Target, a phosphotyrosine protein phosphatase I domain-containing protein from Hyphomicrobiales: MTLAGRPSILFLCRDNSGLSLMAEAIAIARHGPVRAFSAAVAETAPVDLAAVESLHQAGIPADGLSSKPAELFGLTGAPRIDVVVAMVDEAHQALVRLAWNRTARVEHWTFDDVSRLGDVHGRRLAYRRLLPRLKAAVRAVADRAAGLPVAA

Starting design, an 88-residue minibinder: MIEFLKKLLASLVKNAGGGRDPKPAAEKMMRFIRDSDISEKDLKEFAESVRKALAESSDGDGLDDRTRRILKQLLRALREYLEDKRKR

Structure prediction before any mutation:
Amino acid sequence: MTLAGRPSILFLCRDNSGLSLMAEAIAIARHGPVRAFSAAVAETAPVDLAAVESLHQAGIPADGLSSKPAELFGLTGAPRIDVVVAMVDEAHQALVRLAWNRTARVEHWTFDDVSRLGDVHGRRLAYRRLLPRLKAAVRAVADRAAGLPVAA
Amino acid sequence: MIEFLKKLLASLVKNAGGGRDPKPAAEKMMRFIRDSDISEKDLKEFAESVRKALAESSDGDGLDDRTRRILKQLLRALREYLEDKRKR
């Protein structure tokens, strides 16, 4: 285990409008040793208010969340990423096809892609329903990145 | 680093919606900067790049009004952040 620097986690979903923003916010709210970021593997979409509402209802700060493309993290000067989390199957498939050249460890999660639901009430329900599982998953990956025991 | 930060800002402006208020985009940029542990040296270089862009726009019409307002807010916030960082 190294005590130098903070490990960085990049959460990826399709358009960075919901799931990956929520994961970022959860990780930041833990105030743990990790840095957290999020991005889209496809065209970005504006932040989904349904996701922001879910975070607020759970007491998780959502101020300043932004949608951004994953390609930014391949640029010179970008924050170094130690762990990439592909939160949905589409994000993982995109990483494989996009000639992923970073040395980051990749985790593949299988959340339903809530951003594909056209109905705002459906998205609100879906985000509320998945939030406990998401919080647990974010805690586990953050602990693994920081070198902390996950099962202990 | 300057290229990364410029492209990040462009993305944030694109996704900030059509509002005229420059503060949300500038604050989103500052949140990213605070969370990223970007060096003071790199931030000073970025702030100087922003200052030069604003100076060039005042001599001509190179930037639209919204972008100019966002850059002004961002420059103010960067200078405050850099001053606070020195006092630690």
């Amino acid at each position: 285990m190294t005590l130098a620097g903070r490990p960085s986690i990049l959460f990826l979903c399709r358009d960075n409008s919901g799931l990956s923003l929520m994961a970022e916010a959860i990780a930041i709210a833990r105030h743990g040793p990790v840095r957290a970021f999020s991005a889209a593997v496809a065209e970005t979409a504006p932040v989904d208010l349904a996701a922001v509402e879910s975070l607020h209802q759970a007491g998780i700060p959502a101020d300043g969340l932004s949608s951004k493309p994953a390609e930014l993290f391949g640029l010179t000067g970008a924050p170094r990423i130690d762990v990439v989390v592909a939160m949905v199957d589409e994000a993982h498939q995109a990483l494989v096809r996009l000639a992923w050249n970073r040395t980051a460890r990749v985790e593949h999660w299988t959340f339903d892609d809530v951003s594909r639901l056209g109905d705002v009430h459906g998205r609100r329900l879906a985000y509320r329903r998945l939030l406990p599982r998401l919080k647990a998953a974010v805690r586990a990956v953050a602990d693994r990145a920081a070198g902390l025991p996950v099962a202990a | 680093m300057i290229e990364f930060l410029k492209k990040l800002l462009a993305s944030l402006v694109k996704n900030a919606g059509g509002g005229r208020d420059p503060k949300p985009a500038a604050e989103k940029m500052m949140r990213f900067i605070r969370d990223s542990d970007i060096s003071e040296k790199d931030l000073k270089e970025f702030a100087e790049s922003v200052r030069k862009a604003l100076a060039e726009s005042s001599d001509g019409d190179g930037l639209d009004d919204r972008t100019r307002r966002i850059l002004k807010q961002l420059l103010r916030a960067l200078r405050e952040y850099l001053e606070d960082k020195r006092k630690r």

The site lay mainly on target loops around residues 43–47, 63–69 and 75–80, with nearby helices and the strand Arg35–Phe37. All structures and outcomes here were computed, and none was confirmed by experiment. Each variant was made from the template, the best design up to that point.

The first variant carried Ile2→Asn, in the binder's opening loop. Ile2 had no assignable contacts, since the starting design could not be placed reliably on the target. The variant was predicted to be the stronger binder and became the template. Asn2 formed no lasting contact, so the contacts did not explain the gain.

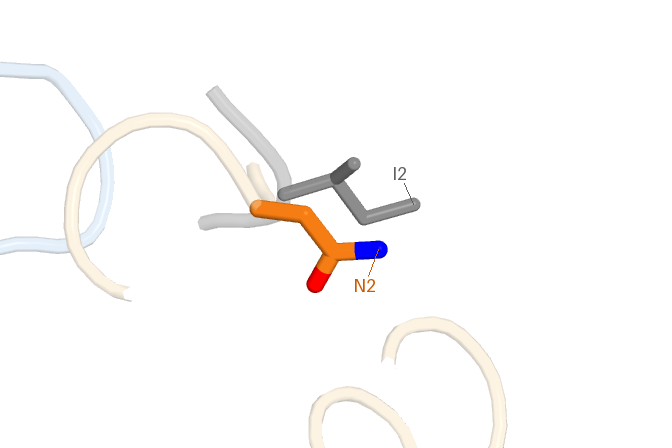
Ile2→Asn, with no target residue near enough to draw; close-ups show old side chains in gray, new ones in orange and target residues in blue. Throughout, dashed lines are the polar contacts of just the one model drawn; the description keeps to bonds found in a majority of the models.

Lys7→Ile + Leu8→Phe altered helix 1, where Lys7 lay against target Leu72 and Leu75, and Leu8 against target Lys68. The modelled hold on the target was weaker, and the template stayed. No reliable pose remained. The phenyl ring may have been too bulky, but the two substitutions were not separated.

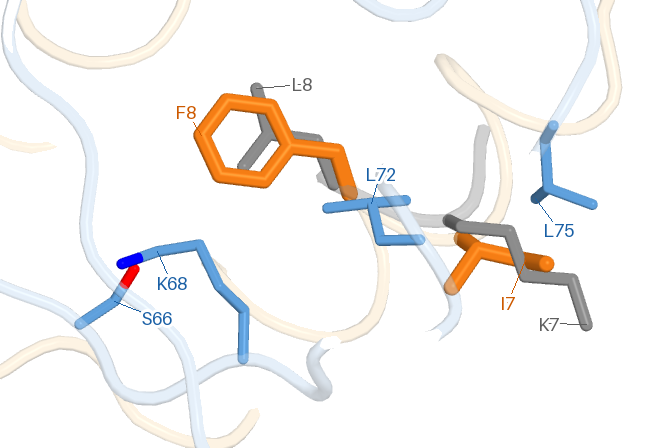
Lys7→Ile + Leu8→Phe with target Ser66, Lys68, Leu72 and Leu75.

Lys7→Leu + Lys28→Ser replaced the same Lys7 and a helix 2 lysine resting on target Gly64. This binder was predicted to stick better and was carried forward. Leu7 kept both leucine contacts and added target Pro69, while Ser28 hydrogen-bonded to the Gly64 backbone. Either could have helped: leucine suits a nonpolar patch, and serine fits close to exposed backbone.

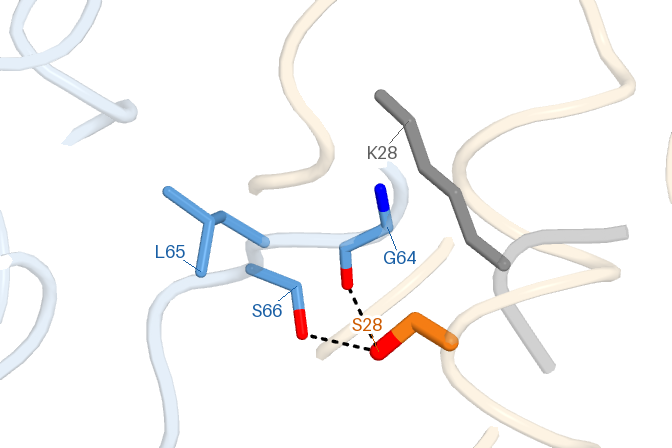
Lys28→Ser with target Gly64, Leu65 and Ser66.

Glu27→Lys + Asp35→Asn both fell in helix 2. Glu27 had no stable contact; Asp35 touched target Arg35 and Phe37 and made a backbone hydrogen bond to the former. Predicted binding was stronger, and both substitutions were kept. In a shifted pose, Lys27 formed a salt bridge with target Asp63, and Asn35 moved onto target Ile28. The charge pairing plausibly contributed, though other contacts also changed.

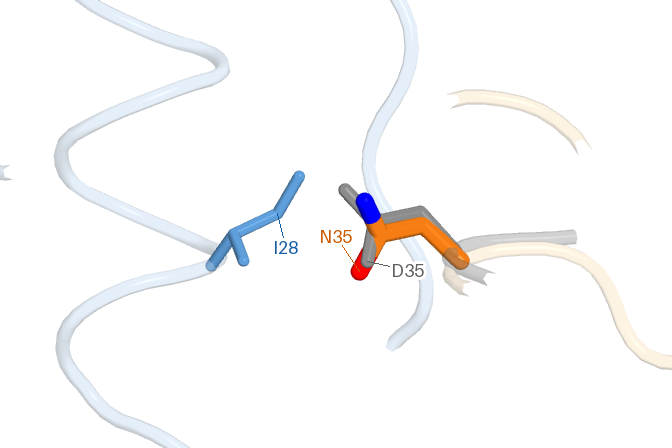
Asp35→Asn with target Ile28, the old binder overlaid on the new pose.

Ser28→Lys + Ser36→Asn replaced the serine bonded to target Gly64 and a loop serine that grazed target Arg35 and Phe37. The computed hold was far weaker, and the variant was dropped. It could no longer be placed reliably. Lysine may have crowded the Gly64 loop, although earlier templates had accommodated it and Asn36 could also have been responsible.

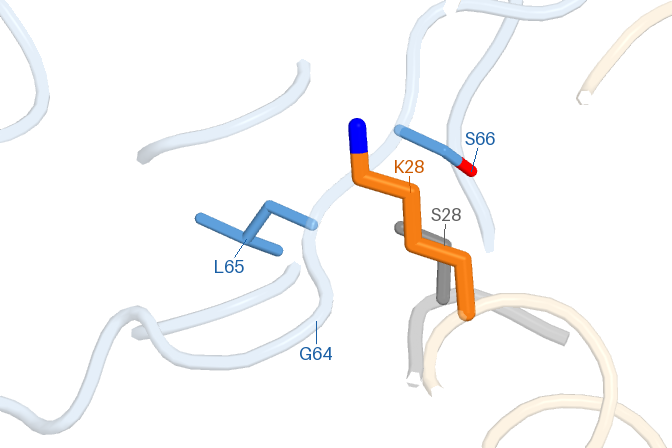
Ser28→Lys with target Gly64, Leu65 and Ser66.

Next came Met1→Lys + Phe4→Tyr + Arg31→Leu. Met1 had a backbone hydrogen bond with target Thr76, and Phe4 sat among target Leu72, Leu75 and Gly77–Pro79. Arg31, in helix 2, paired with target Glu24 and bonded to the backbone of target Asp63. The variant was expected to stick far worse and was set aside. Tyr4 kept the ring's contacts and added a hydrogen bond to Gly77, but Lys1 disengaged and Leu31 touched only target Gly64. Losing arginine's polar interactions was a likely cost, though it was not tested alone.

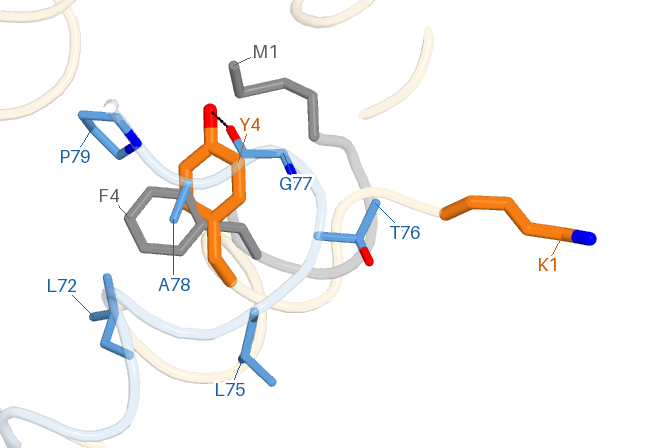
Phe4→Tyr and Met1→Lys with target Leu72, Leu75 and Thr76–Pro79.

Asn35→Gln lengthened a side chain that touched only target Ile28. The variant was the stronger binder in the model and became the template. Gln35 kept that contact, reached target Phe37 and hydrogen-bonded to the backbone at target Arg35 and Ala36. Closer engagement of this strand probably explained the gain.

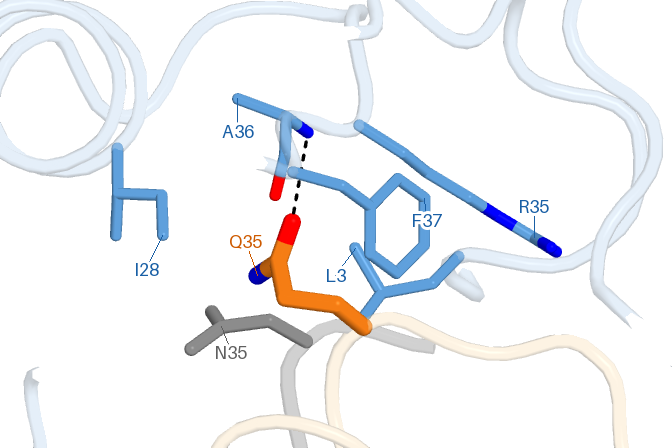
Asn35→Gln with target Leu3, Ile28, Arg35, Ala36 and Phe37.

Phe32→Lys + Arg88→Gln replaced a helix 2 ring nestled among target Phe37, Lys68, Phe73 and Pro79, and a terminal residue with no stable contact. The predicted hold was far weaker, so the template stood. The pose moved, and Lys32 paired with target Glu24 but lost Phe73 and Pro79 and sat near the like-charged Lys68. With Gln88 still unengaged, a charge in this largely nonpolar pocket was the likelier cause.

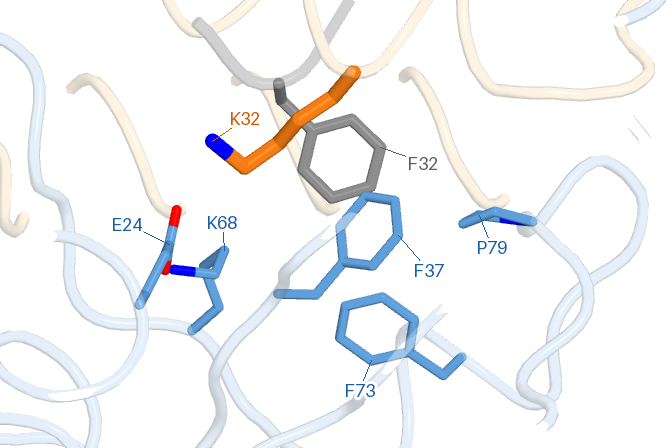
Phe32→Lys with target Glu24, Phe37, Lys68, Phe73 and Pro79.

Pro24→Ser + Phe32→Ile + Asp37→Glu changed that same ring, an unengaged helix 2 proline and a loop aspartate paired with target Arg35. This binder was predicted to stick better, and all three were retained. In a new pose, Ser24 hydrogen-bonded to target Gly64, Ile32 kept the pocket contacts except Phe73, and Glu37 bonded backbone to backbone with target Gly77. No single substitution could be credited, but the pocket apparently did not require an aromatic ring.

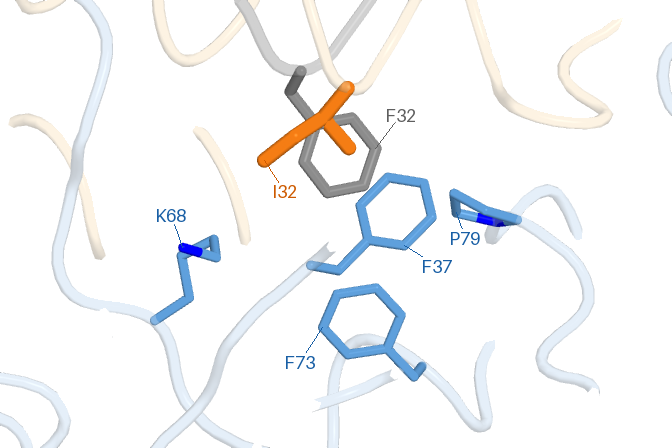
Phe32→Ile with target Phe37, Lys68, Phe73 and Pro79.

Ile38→Val shortened a loop residue that touched target Gly77 and shared a backbone hydrogen bond with it. Predicted binding was neither appreciably stronger nor weaker, and Ile38 stayed. Valine kept both interactions, suggesting that the extra methyl group mattered little.

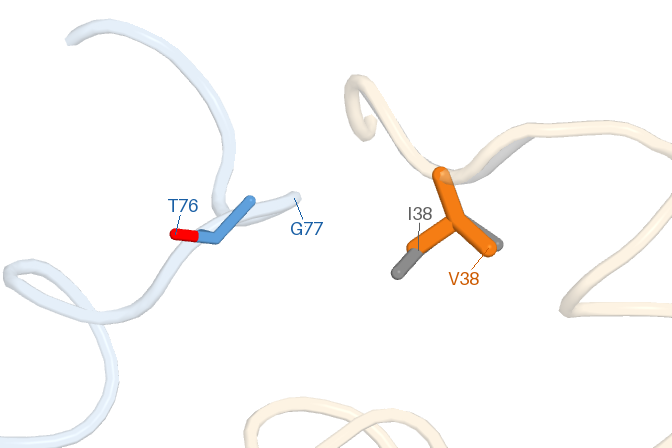
Ile38→Val with target Thr76 and Gly77.

Asp21→Arg reversed the charge of a loop residue without a lasting target contact. The modelled hold was essentially unchanged, as was the template. Arg21 found no partner either, which probably explained the indifference.

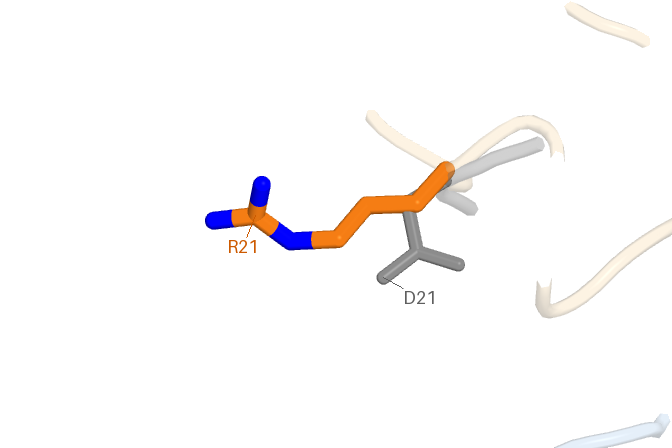
Asp21→Arg, with no target residue near enough to draw.

In Glu3→Lys + Asp84→Glu, the helix 1 glutamate had only brushed target Leu75, and the helix 4 aspartate had no stable contact. The variant was expected to stick about as well as the template and was not adopted. Both positions remained peripheral, presumably leaving their side chains little to do.

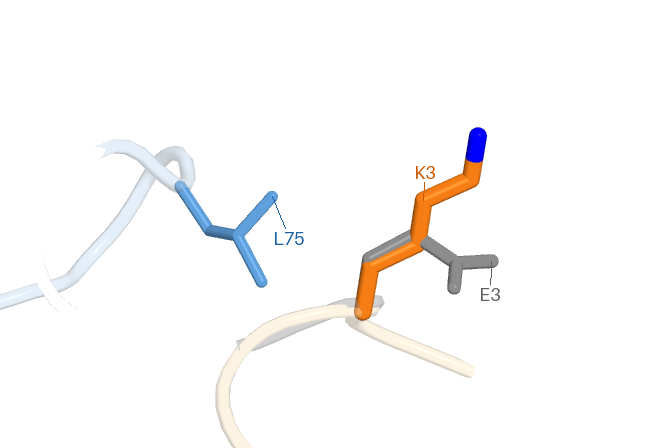
Glu3→Lys with target Leu75.

Glu3→Lys + Gln35→Asn + Ile38→Val revisited the residues beside target Leu75, Arg35 and Gly77, respectively. Computed binding was about level, and the template remained. Lys3 still skimmed Leu75, and Val38 lost its backbone bond. Asn35 now engaged target Arg35 and Phe37, so in this pose either amide seemed able to reach the strand.

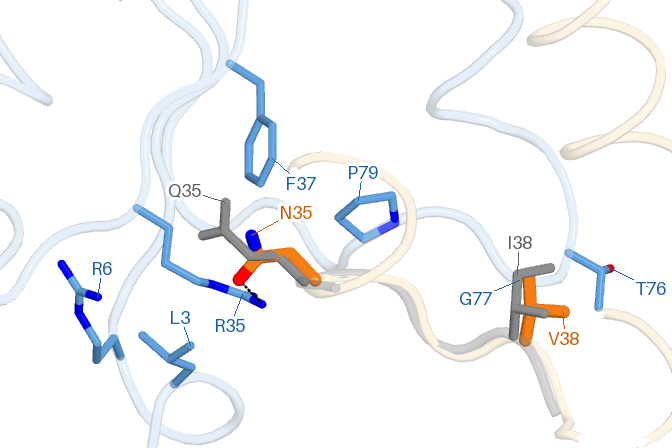
Gln35→Asn and Ile38→Val with target Leu3, Arg6, Arg35, Phe37, Thr76, Gly77 and Pro79.

Gly18→Ala added a methyl group to helix 1, where glycine made glancing contact with target Pro46, Val47 and Leu49. The predicted hold stayed about the same, and glycine was kept. Ala18 made no lasting contact, perhaps being too short.

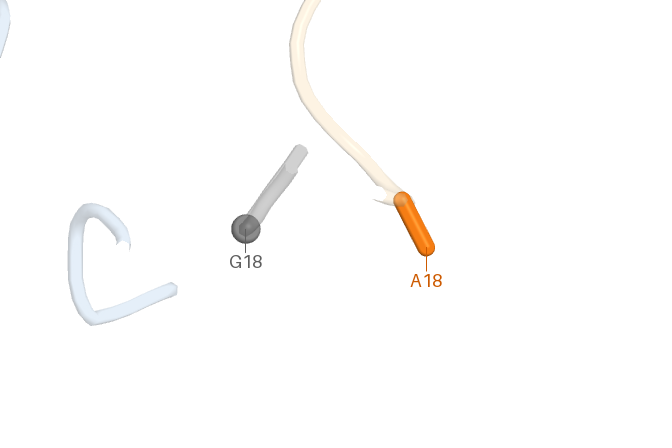
Gly18→Ala, the old binder overlaid on the new pose, with no target residue near enough to draw.

Ala10→Glu + Pro22→Ile changed residues in helices 1 and 2 that had no stable target contact. This binder was predicted to stick about as well as the template, which stayed. Neither new side chain engaged the target, the likely reason for the tie.

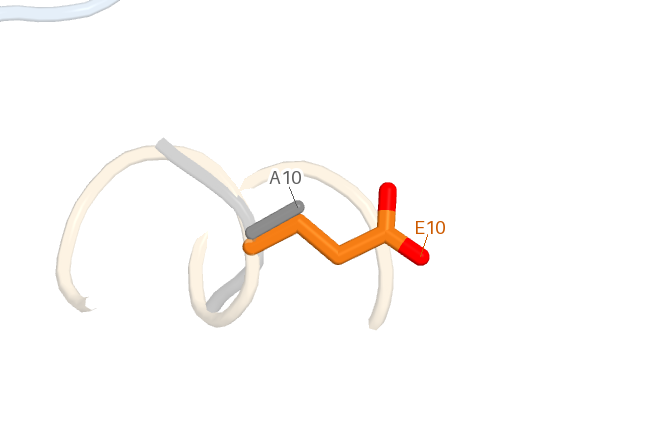
Ala10→Glu, with no target residue near enough to draw.

Leu7→Ile + Glu37→Gln replaced the leucine against target Pro69, Leu72 and Leu75 and the glutamate bonded to target Gly77. The variant was neither clearly stronger nor weaker in the model and was not kept. The pose shifted: Ile7 lost Pro69, Gln37 moved to target Arg35, and binder Glu3 gained a backbone bond with target Thr76. Gains may have offset losses. Tolerance of Ile7 here also pointed toward Phe8 in the earlier Lys7→Ile + Leu8→Phe variant, though the templates differed.

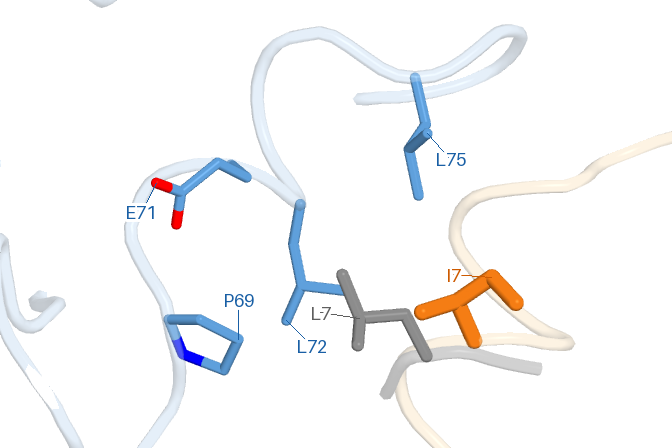
Leu7→Ile with target Pro69, Glu71, Leu72 and Leu75.

Gly18→Trp + Arg20→Met changed the glycine near target Pro46 and a loop arginine that touched target Val47 and bonded to the backbone of target Leu65. The predicted hold was stronger, and both were adopted. Trp18 covered target Thr44, Ala45 and Pro46, Met20 lay against target Gly64 and Ser66, and binder Asn15 traded a hydrogen bond with Thr44 for bonds to target Ser67. The large ring plausibly reached surface that alanine could not, though Met20 may have shared the credit.

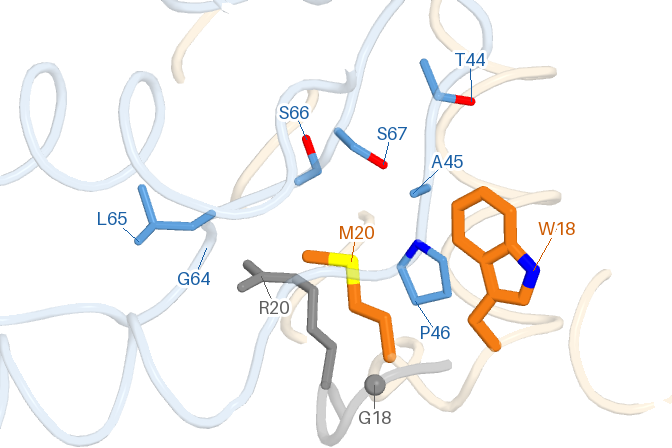
Arg20→Met and Gly18→Trp with target Thr44–Pro46 and Gly64–Ser67.

That variant was the best overall, with a confidently modelled interface and far stronger predicted binding than the starting design.

Final design: MNEFLKLLLASLVKNAGWGMDPKSAAKSMMRIIRQSEISEKDLKEFAESVRKALAESSDGDGLDDRTRRILKQLLRALREYLEDKRKR

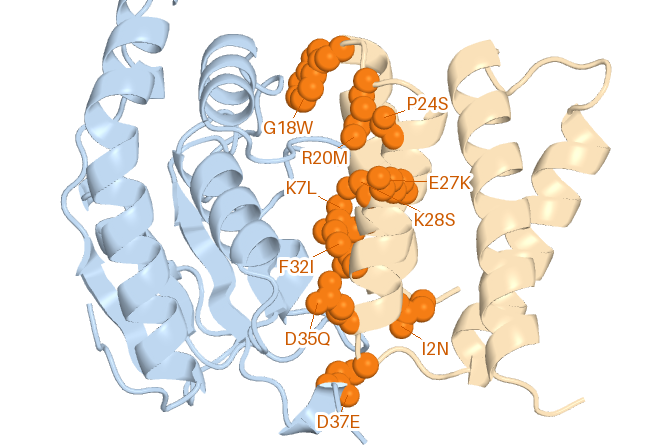
The final complex, with the target in pale blue, the binder in pale orange and side chains that differ from the start as orange spheres.

Overall, the predictions favored nonpolar side chains at two target patches: binder Phe4, Leu7 and Leu8 around target Leu72 and Leu75, and binder Ile32 among target Phe37, Lys68 and Pro79. Binder Trp18 and Met20 extended the coverage to the target's Thr44–Pro46 and Gly64–Ser66 loops.

The favored polar contacts were binder Lys27 with target Asp63, binder Arg31 with target Glu24, a small Ser28 at target Gly64, Asn15 at target Ser67, and an amide at binder position 35 beside the target strand. Binder positions 37 and 38 held target Gly77 largely through their backbone, while positions 3, 10, 21, 22 and 84 tolerated the changes tried. The predictions argued most clearly against lysine at binder position 32. They also cautioned against Phe8, a return to Lys28 and the loss of Arg31, although each of these was tried only alongside other substitutions.